Target, a thermonuclease family protein from Brevundimonas: MISLTLAILMAVLQGDTSHPQPPVAEISGRAMTISADTLELRGERIRLAGIAGPELTQTCELQGAPTRCGEQAAQQLRDAVEGEFVLCDQLKVNAAGVKVGRCWLIIPAIPSAPDLDLSRLMVRSGWAWTTPESEYASDEEYARRSRLGLWSDLKLVEGLVR

Starting nanobody, numbered sequentially along the chain: QVQLVESGGGLVQAGDSLRVSCAGSGFTFSDFTMGWFRQAPGKEREFVASISTDGSTNYADSVRGRFTISRDNAESMMYLQMNSLKPEDTAVYYCAAALRSGKAFRNELLYNYWGQGTQVTVSS

A model of the two together, with the target as the first chain:
């Protein structure tokens, strides 16, 4: 009796019917890059949390010459995620109806390998910037001091606020 | 236990050539993208060159045309041939290896293993 009752309670707790906190929404799989700050994962568009990048079509000037910096920024993310697995968690929908998540590059076959924060990767490479109160401020400082990506001699042509 | 050991650093004159080497052990060398990074005194570590598992290469703009990365998978060695050296090339040069293969990565966050570095000093 006591053993059966305890086993039922343990199964209920592990089965999520009595979970004390709401589960964290997550999604994983192979991703497609939409832009410097947006992925598509299992048919869902997910904005990378804490950052903003140029729109895919954004152009810049380098020493007066035009360049396609939106595509350059998107290519940085594409190179990182192509052929790899991505996990996004803490999924939320913001006021504009956009799904936002913390996304990680993972290697499922090697669980001990460190996961890579994709927002950090984009900011530290200089191809995205932080939103207010973002945890990535030191990564942006690094990119600015190192004159990487958007912090080089590039100038946004009529920059658009996302 | 993965180990990367750089060698071949030293003092040279501006305009000289120097080759630095990286010996890898404790892993299947041919399965890894390999890279060279450098750090000058008082500066951030920066990308120099990388070579993917299929031999594709990438170079920082400041070294393109002067430096050549290569690898010898049979000997588990990677090399950086540095020609036309400038005082601005003075730095500690680091070998790095990425668990993720297929691309000649520029981003240091994709590199999982690092050597201790070898000093290259270019005097004028």
């Amino acid at each position: 009796m006591i053993s059966l009752t305890l086993a039922i309670l343990m199964a209920v707790l592990q089965g999520d019917t009595s979970h004390p906190q709401p589960p964290v929404a997550e999604i994983s799989g192979r991703a497609m890059t939409i832009s410097a700050d947006t992925l598509e994962l299992r048919g869902e568009r997910i904005r990378l949390a804490g950052i903003a990048g140029p729109e895919l079509t954004q152009t810049c000037e380098l020493q007066g010459a035009p360049t396609r910096c939106g595509e350059q920024a998107a290519q940085q993310l594409r190179d990182a995620v192509e052929g790899e697995f991505v996990l996004c968690d803490q999924l939320k929908v913001n006021a504009a109806g956009v799904k936002v998540g913390r996304c990680w590059l993972i290697i499922p076959a090697i669980p001990s390998a460190p996961d890579l924060d994709l927002s950090r990767l984009m900011v530290r490479s200089g191809w995205a910037w932080t939103t207010p109160e973002s945890e990535y401020a030191s990564d942006e400082e690094y990119a600015r001091r190192s004159r990487l990506g958007l912090w080089s001699d590039l100038k946004l042509v009529e920059g658009l606020v996302r | 236990q993965v180990q990367l050991v750089e060698s071949g650093g030293g003092l040279v004159q501006a305009g000289d050539s120097l080759r630095v080497s990286c010996a890898g052990s404790g892993f299947t060398f041919s399965d890894f993208t390999m890279g060279w990074f450098r750090q000058a005194p008082g500066k951030e570590r920066e990308f120099v060159a990388s070579i993917s598992t299929d031999g594709s290469t990438n170079y920082a703009d400041s070294v393109r045309g002067r430096f050549t990365i290569s690898r010898d998978n049979a000997e588990s060695m990677m090399y950086l041939q540095m020609n036309s050296l400038k005082p601005e090339d003075t730095a500690v040069y680091y070998c790095a290896a990425a668990l993720r293969s297929g691309k000649a990565f520029r981003n240091e966050l994709l590199y999982n293993y690092w050597g201790q570095g070898t000093q290259v000093t270019v005097s004028s």

All structures and outcomes here are computational predictions, and none comes from an assay.

## Mutant 1: Arg100 to tyrosine

The CDR3 edit p.Arg100Tyr is predicted to render the binder less potent than the starting design, which is the current lead. An aromatic ring replaces a flexible, positively charged side chain. The model cannot place either design reliably on the target, so no contact accounts for the difference.

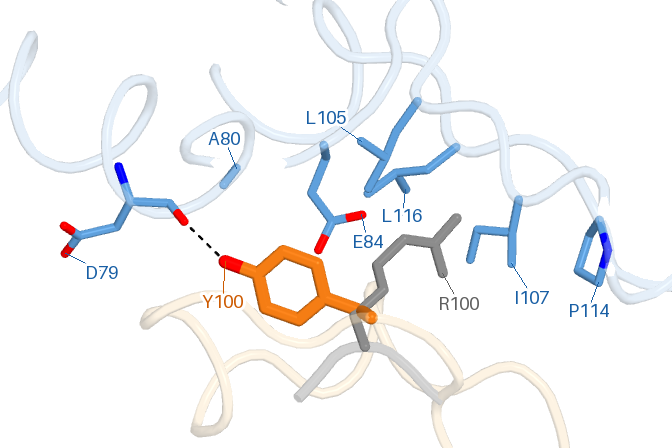
The p.Arg100Tyr edit, with the old side chain in gray, the new one in orange and target residues, including Glu84, Leu105 and Ile107, in blue. These views use one predicted model apiece and draw its polar contacts as dashes; the discussion ignores those that don't recur across predictions.

## Mutant 2: Arg100 to aspartate

In the presence of p.Arg100Asp, predicted binding appears diminished. The edit shortens the side chain and reverses its charge, and the binding mode stays uncertain.

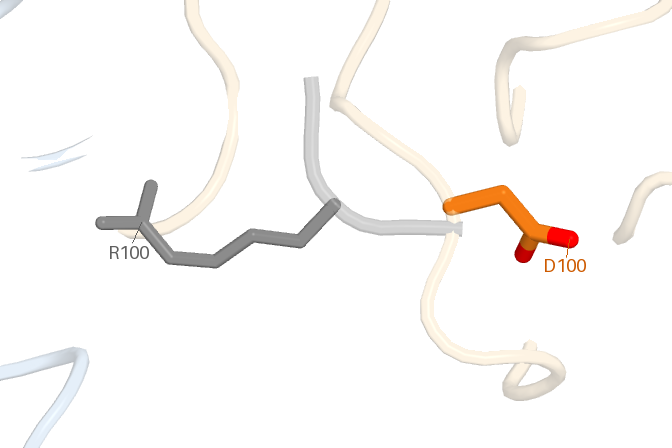
The p.Arg100Asp edit, with the old binder superposed on the new pose and no target residue close enough to draw.

## Mutant 3: Arg100 to isoleucine

Introducing p.Arg100Ile decreases the computed affinity. Isoleucine offers a branched hydrocarbon surface but no side-chain hydrogen bonds. Without a dependable pose, the loss cannot be traced to either property.

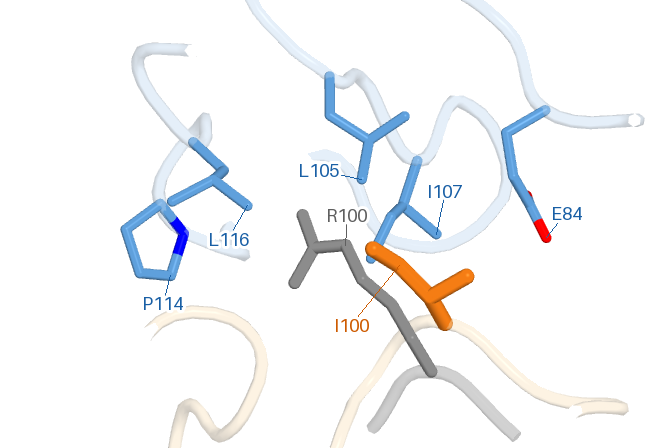
The p.Arg100Ile edit near target Glu84, Leu105 and Ile107.

## Mutant 4: Asn112 to phenylalanine

Compared with the current lead, p.Asn112Phe produces looser modelled binding. A large hydrophobic ring replaces a small amide late in CDR3, and the binder's placement remains unresolved.

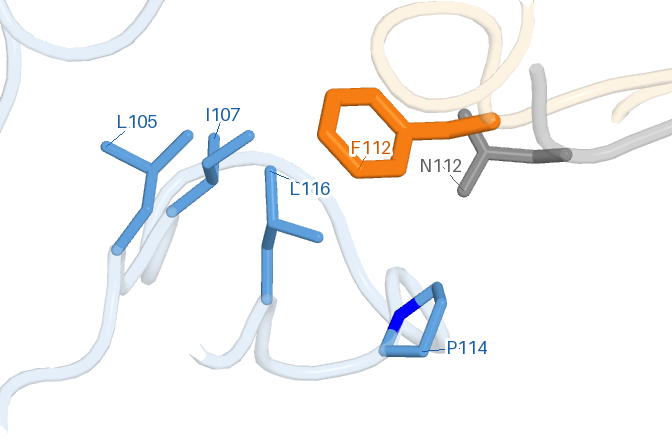
The p.Asn112Phe edit near target Pro114 and Leu116.

## Mutant 5: Glu108 to lysine

The predicted consequence of p.Glu108Lys is weakened binding. This CDR3 position turns from negative to positive, but neither residue can be assigned a partner with confidence.

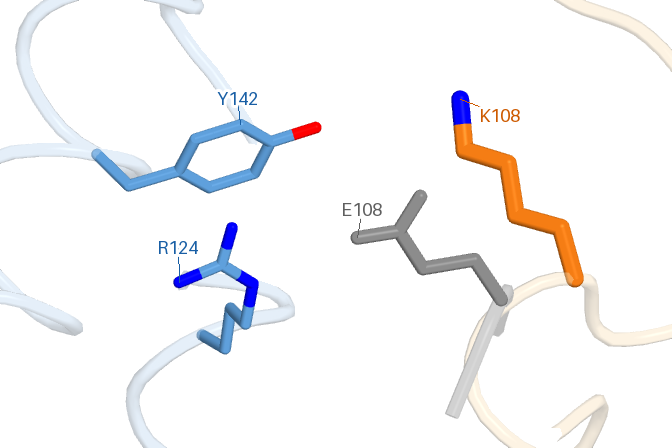
The p.Glu108Lys edit near target Arg124 and Tyr142.

## Mutant 6: Lys103 to arginine

By the model's reckoning, the p.Lys103Arg mutant is a weaker binder than the current lead. The CDR3 side chain keeps its charge while gaining a broader tip. Both poses are too uncertain to explain the result.

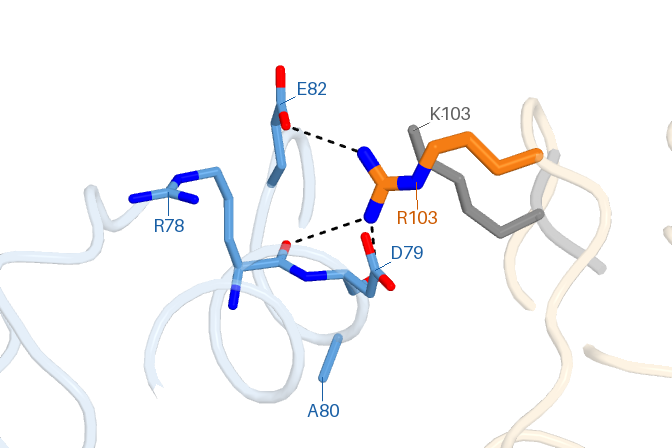
The p.Lys103Arg edit near target Asp79 and Glu82.

## Mutant 7: Phe105 to leucine

The edit p.Phe105Leu may render the binder less potent, according to the prediction. This CDR3 residue stays hydrophobic but loses its ring, and no trustworthy interface emerges.

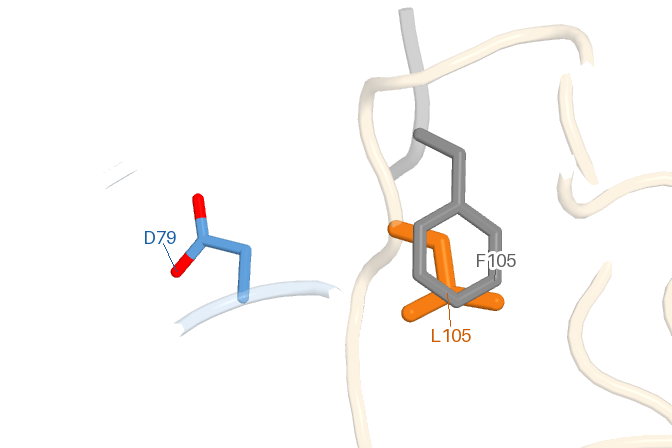
The p.Phe105Leu edit near target Asp79.

## Mutant 8: Arg100 to lysine

With p.Arg100Lys, modelled binding appears diminished. The pose is still unsettled, but because lysine is also cationic, positive charge alone seems insufficient to stand in for arginine.

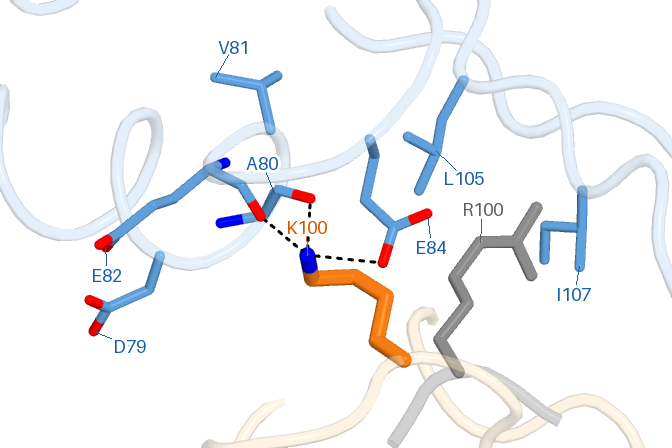
The p.Arg100Lys edit near target Glu82, Glu84 and Leu105.

## Mutant 9: Glu108 to asparagine

Introducing p.Glu108Asn lowers the predicted affinity. Like lysine, asparagine removes the negative charge, which hints that an acid is useful here, although no reliable contacts support the inference.

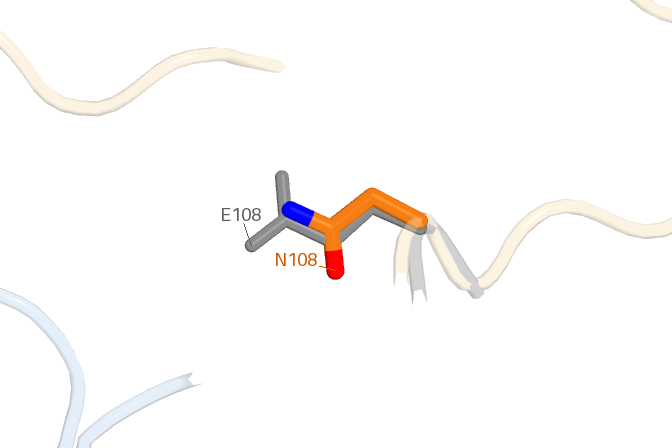
The p.Glu108Asn edit, with the old binder superposed on the new pose and no target residue within drawing range.

## Mutant 10: Phe105 to glycine

Relative to the current lead, p.Phe105Gly gives looser computed binding. Glycine removes the side chain and frees the backbone. Together with the leucine result, this suggests a role for the ring, though the complex is too poorly defined to show one.

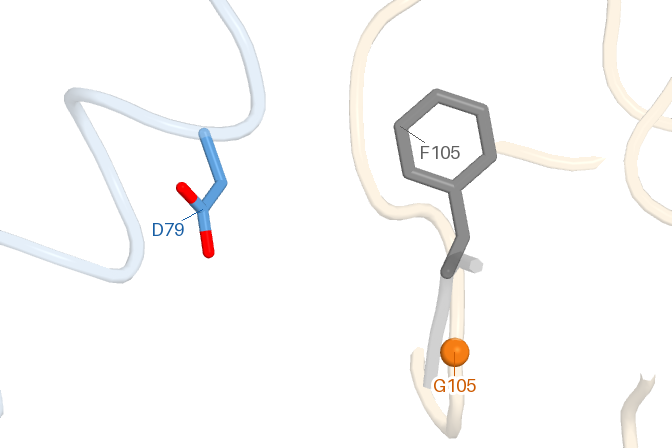
The p.Phe105Gly edit near target Asp79.

## Mutant 11: Asp31 to threonine

The predicted consequence of p.Asp31Thr is strengthened binding, and this mutant becomes the current lead. A neutral hydroxyl-bearing side chain replaces an acid in CDR1. The model now settles on a pose, yet Thr31 makes no consistent contact with the target. The benefit may be indirect, perhaps through loop shape or overall charge.

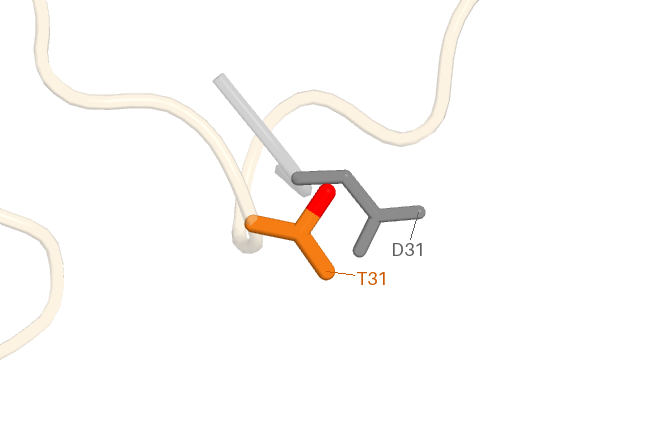
The p.Asp31Thr edit, with no target residue close enough to draw.

## Mutant 12: Leu110 to valine

By the model's reckoning, adding p.Leu110Val gives a stronger binder than the current lead, and the edit is carried forward. In CDR3, Leu110 rests against target Leu116 and Leu121, whereas the shorter valine reaches only Leu116.

Neighboring contacts also shift. Binder Arg100 gains a hydrogen bond to the backbone of target Pro114 and lies against Leu116, which binder Leu109 no longer touches. Binder Lys103 forms a main-chain hydrogen bond with the backbone of target Asp79. The smaller side chain may let CDR3 settle more favorably on the surface.

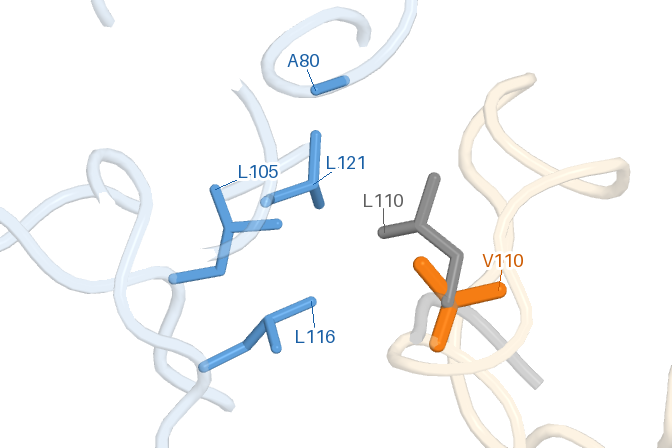
The p.Leu110Val edit near target Leu105, Leu116 and Leu121.

## Mutant 13: Glu108 to tyrosine

The edit p.Glu108Tyr is expected to render the binder far less potent than the current lead. Binder Glu108 forms a salt bridge with Arg124 on a target helix. Tyrosine is bulky and uncharged, and with it the model loses any dependable pose. The ion pair probably helps anchor the loop, consistent with the earlier lysine and asparagine results.

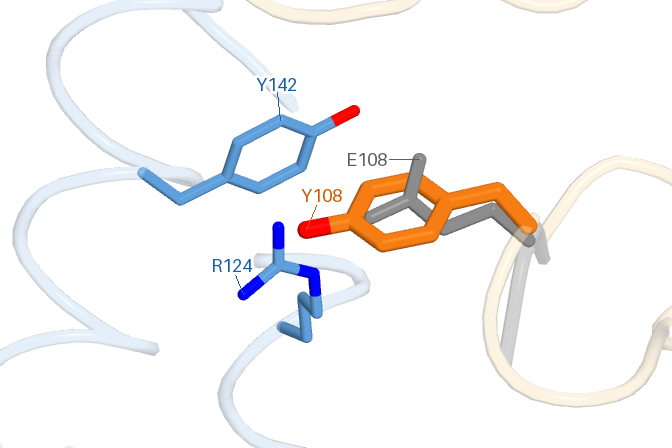
The p.Glu108Tyr edit, with the mutant superposed on the earlier design's pose near target Arg124 and Tyr142.

## Mutant 14: Asn112 to arginine

In the presence of p.Asn112Arg, predicted binding appears greatly diminished. Binder Asn112 only grazes Pro114 in a target loop, yet arginine leaves the binder without a reliable placement. So light a contact does not explain the drop. Since phenylalanine is also unfavorable, the position may tolerate large side chains poorly.

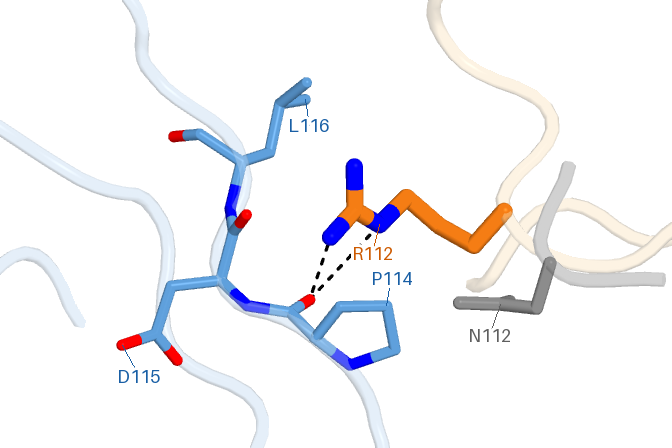
The p.Asn112Arg edit near target Pro114, Asp115 and Leu116.

## Mutant 15: Arg100 to serine

Introducing p.Arg100Ser sharply decreases the computed affinity. In the current lead, Arg100 hydrogen-bonds to the backbone of target Leu105 and Pro114 and lies against target Leu105, Ile107 and Leu116. With serine, the pose becomes uncertain.

Arginine probably suits this strand and its neighboring loops because it combines a long, partly nonpolar body with a flat group of hydrogen-bond donors. Serine lacks that combination, as do tyrosine, aspartate, isoleucine and lysine.

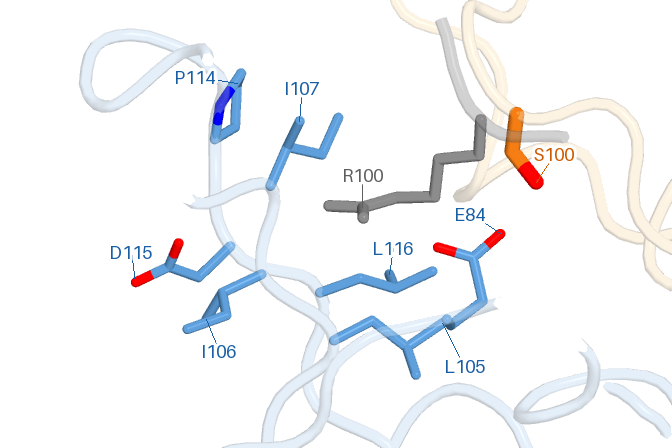
The p.Arg100Ser edit, with the mutant superposed on the earlier design's pose near target Leu105, Ile107, Pro114 and Leu116.

## Mutant 16: Glu108 to aspartate

Compared with the current lead, p.Glu108Asp produces much tighter predicted binding, and this mutant takes over as lead. Aspartate keeps the salt bridge to target Arg124 with a side chain one methylene shorter.

Elsewhere, binder Arg100 gives up its hydrogen bond to the Pro114 backbone, and binder Lys103 loses both its main-chain bond to Asp79 and its packing against Glu82. These losses do not explain the gain. A shorter, less flexible acid may hold the ion pair in a better geometry.

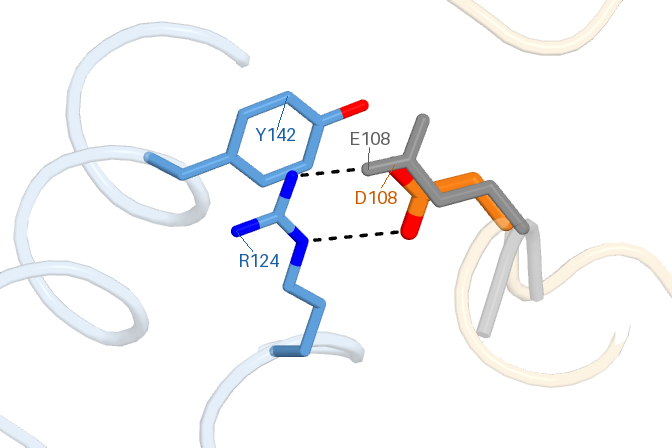
The p.Glu108Asp edit near target Arg124 and Tyr142.

## Mutant 17: Leu109 to tryptophan

The modelled consequence of p.Leu109Trp is severely weakened binding, so the current lead stands. Binder Leu109, in CDR3, nestles against target Arg120 and Arg124, whose long side chains offer nonpolar surface. With tryptophan, no well-defined complex is predicted. The indole may be too large for this spot and could disturb the adjacent salt bridge.

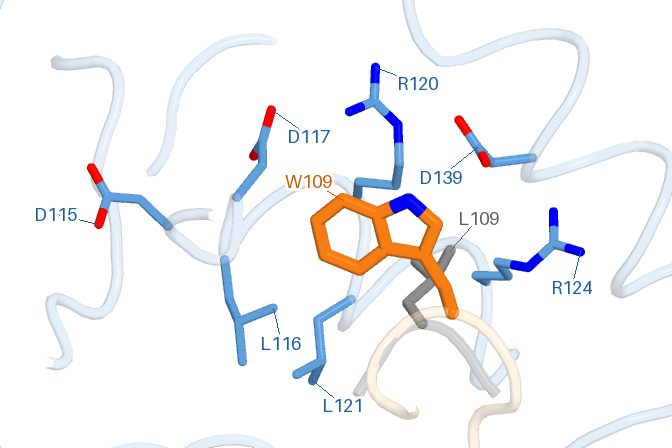
The p.Leu109Trp edit near target Arg120, Leu121 and Arg124.

## The final design

The best design overall is mutant 16, which combines p.Asp31Thr, p.Leu110Val and p.Glu108Asp. It is predicted to bind far better than the starting nanobody, with a confidently modelled interface.

Final sequence: QVQLVESGGGLVQAGDSLRVSCAGSGFTFSTFTMGWFRQAPGKEREFVASISTDGSTNYADSVRGRFTISRDNAESMMYLQMNSLKPEDTAVYYCAAALRSGKAFRNDLVYNYWGQGTQVTVSS

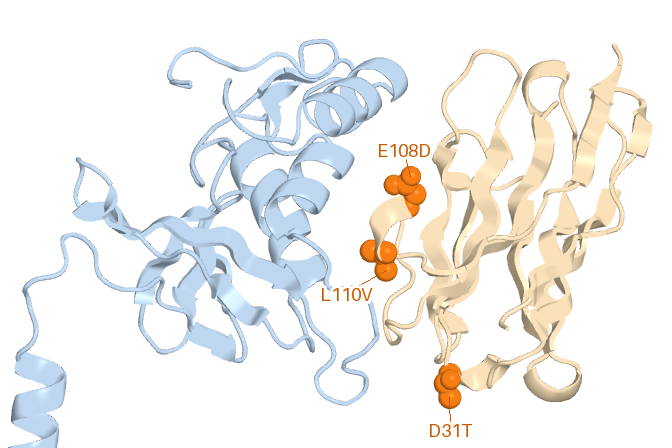
The whole final complex, with the target in pale blue, the binder in pale orange and the side chains that differ from the start as orange spheres.

## What the predictions favor

CDR3 carries most of the interface. Against the target helix bearing Arg120, Leu121 and Arg124, the predictions favor an acid at binder position 108 to pair with Arg124, with aspartate well ahead of glutamate. They also favor a moderately sized aliphatic residue at 109, where leucine lies against both arginines. At binder position 100, arginine is preferred over every alternative tried. In the final model it forms a salt bridge with target Glu84, hydrogen-bonds to the Leu105 backbone and rests on Leu105 and Ile107.

Other contacts are not isolated by any edit. Binder Asn107 touches target Leu121 and hydrogen-bonds to its backbone. In the framework, Glu44 lies against target Tyr142 and Arg145 and pairs with the latter's charge, while the backbone of Arg45 hydrogen-bonds to Tyr142.

Valine at binder position 110 and threonine at 31 are favored, probably for indirect reasons. Weaker evidence, from uncertain poses, supports keeping the binder's Phe105 and Lys103, the latter lying against target Asp79 in the final model. The predictions argue against replacing Arg100, removing the negative charge at 108, or placing bulky side chains at 109 or 112.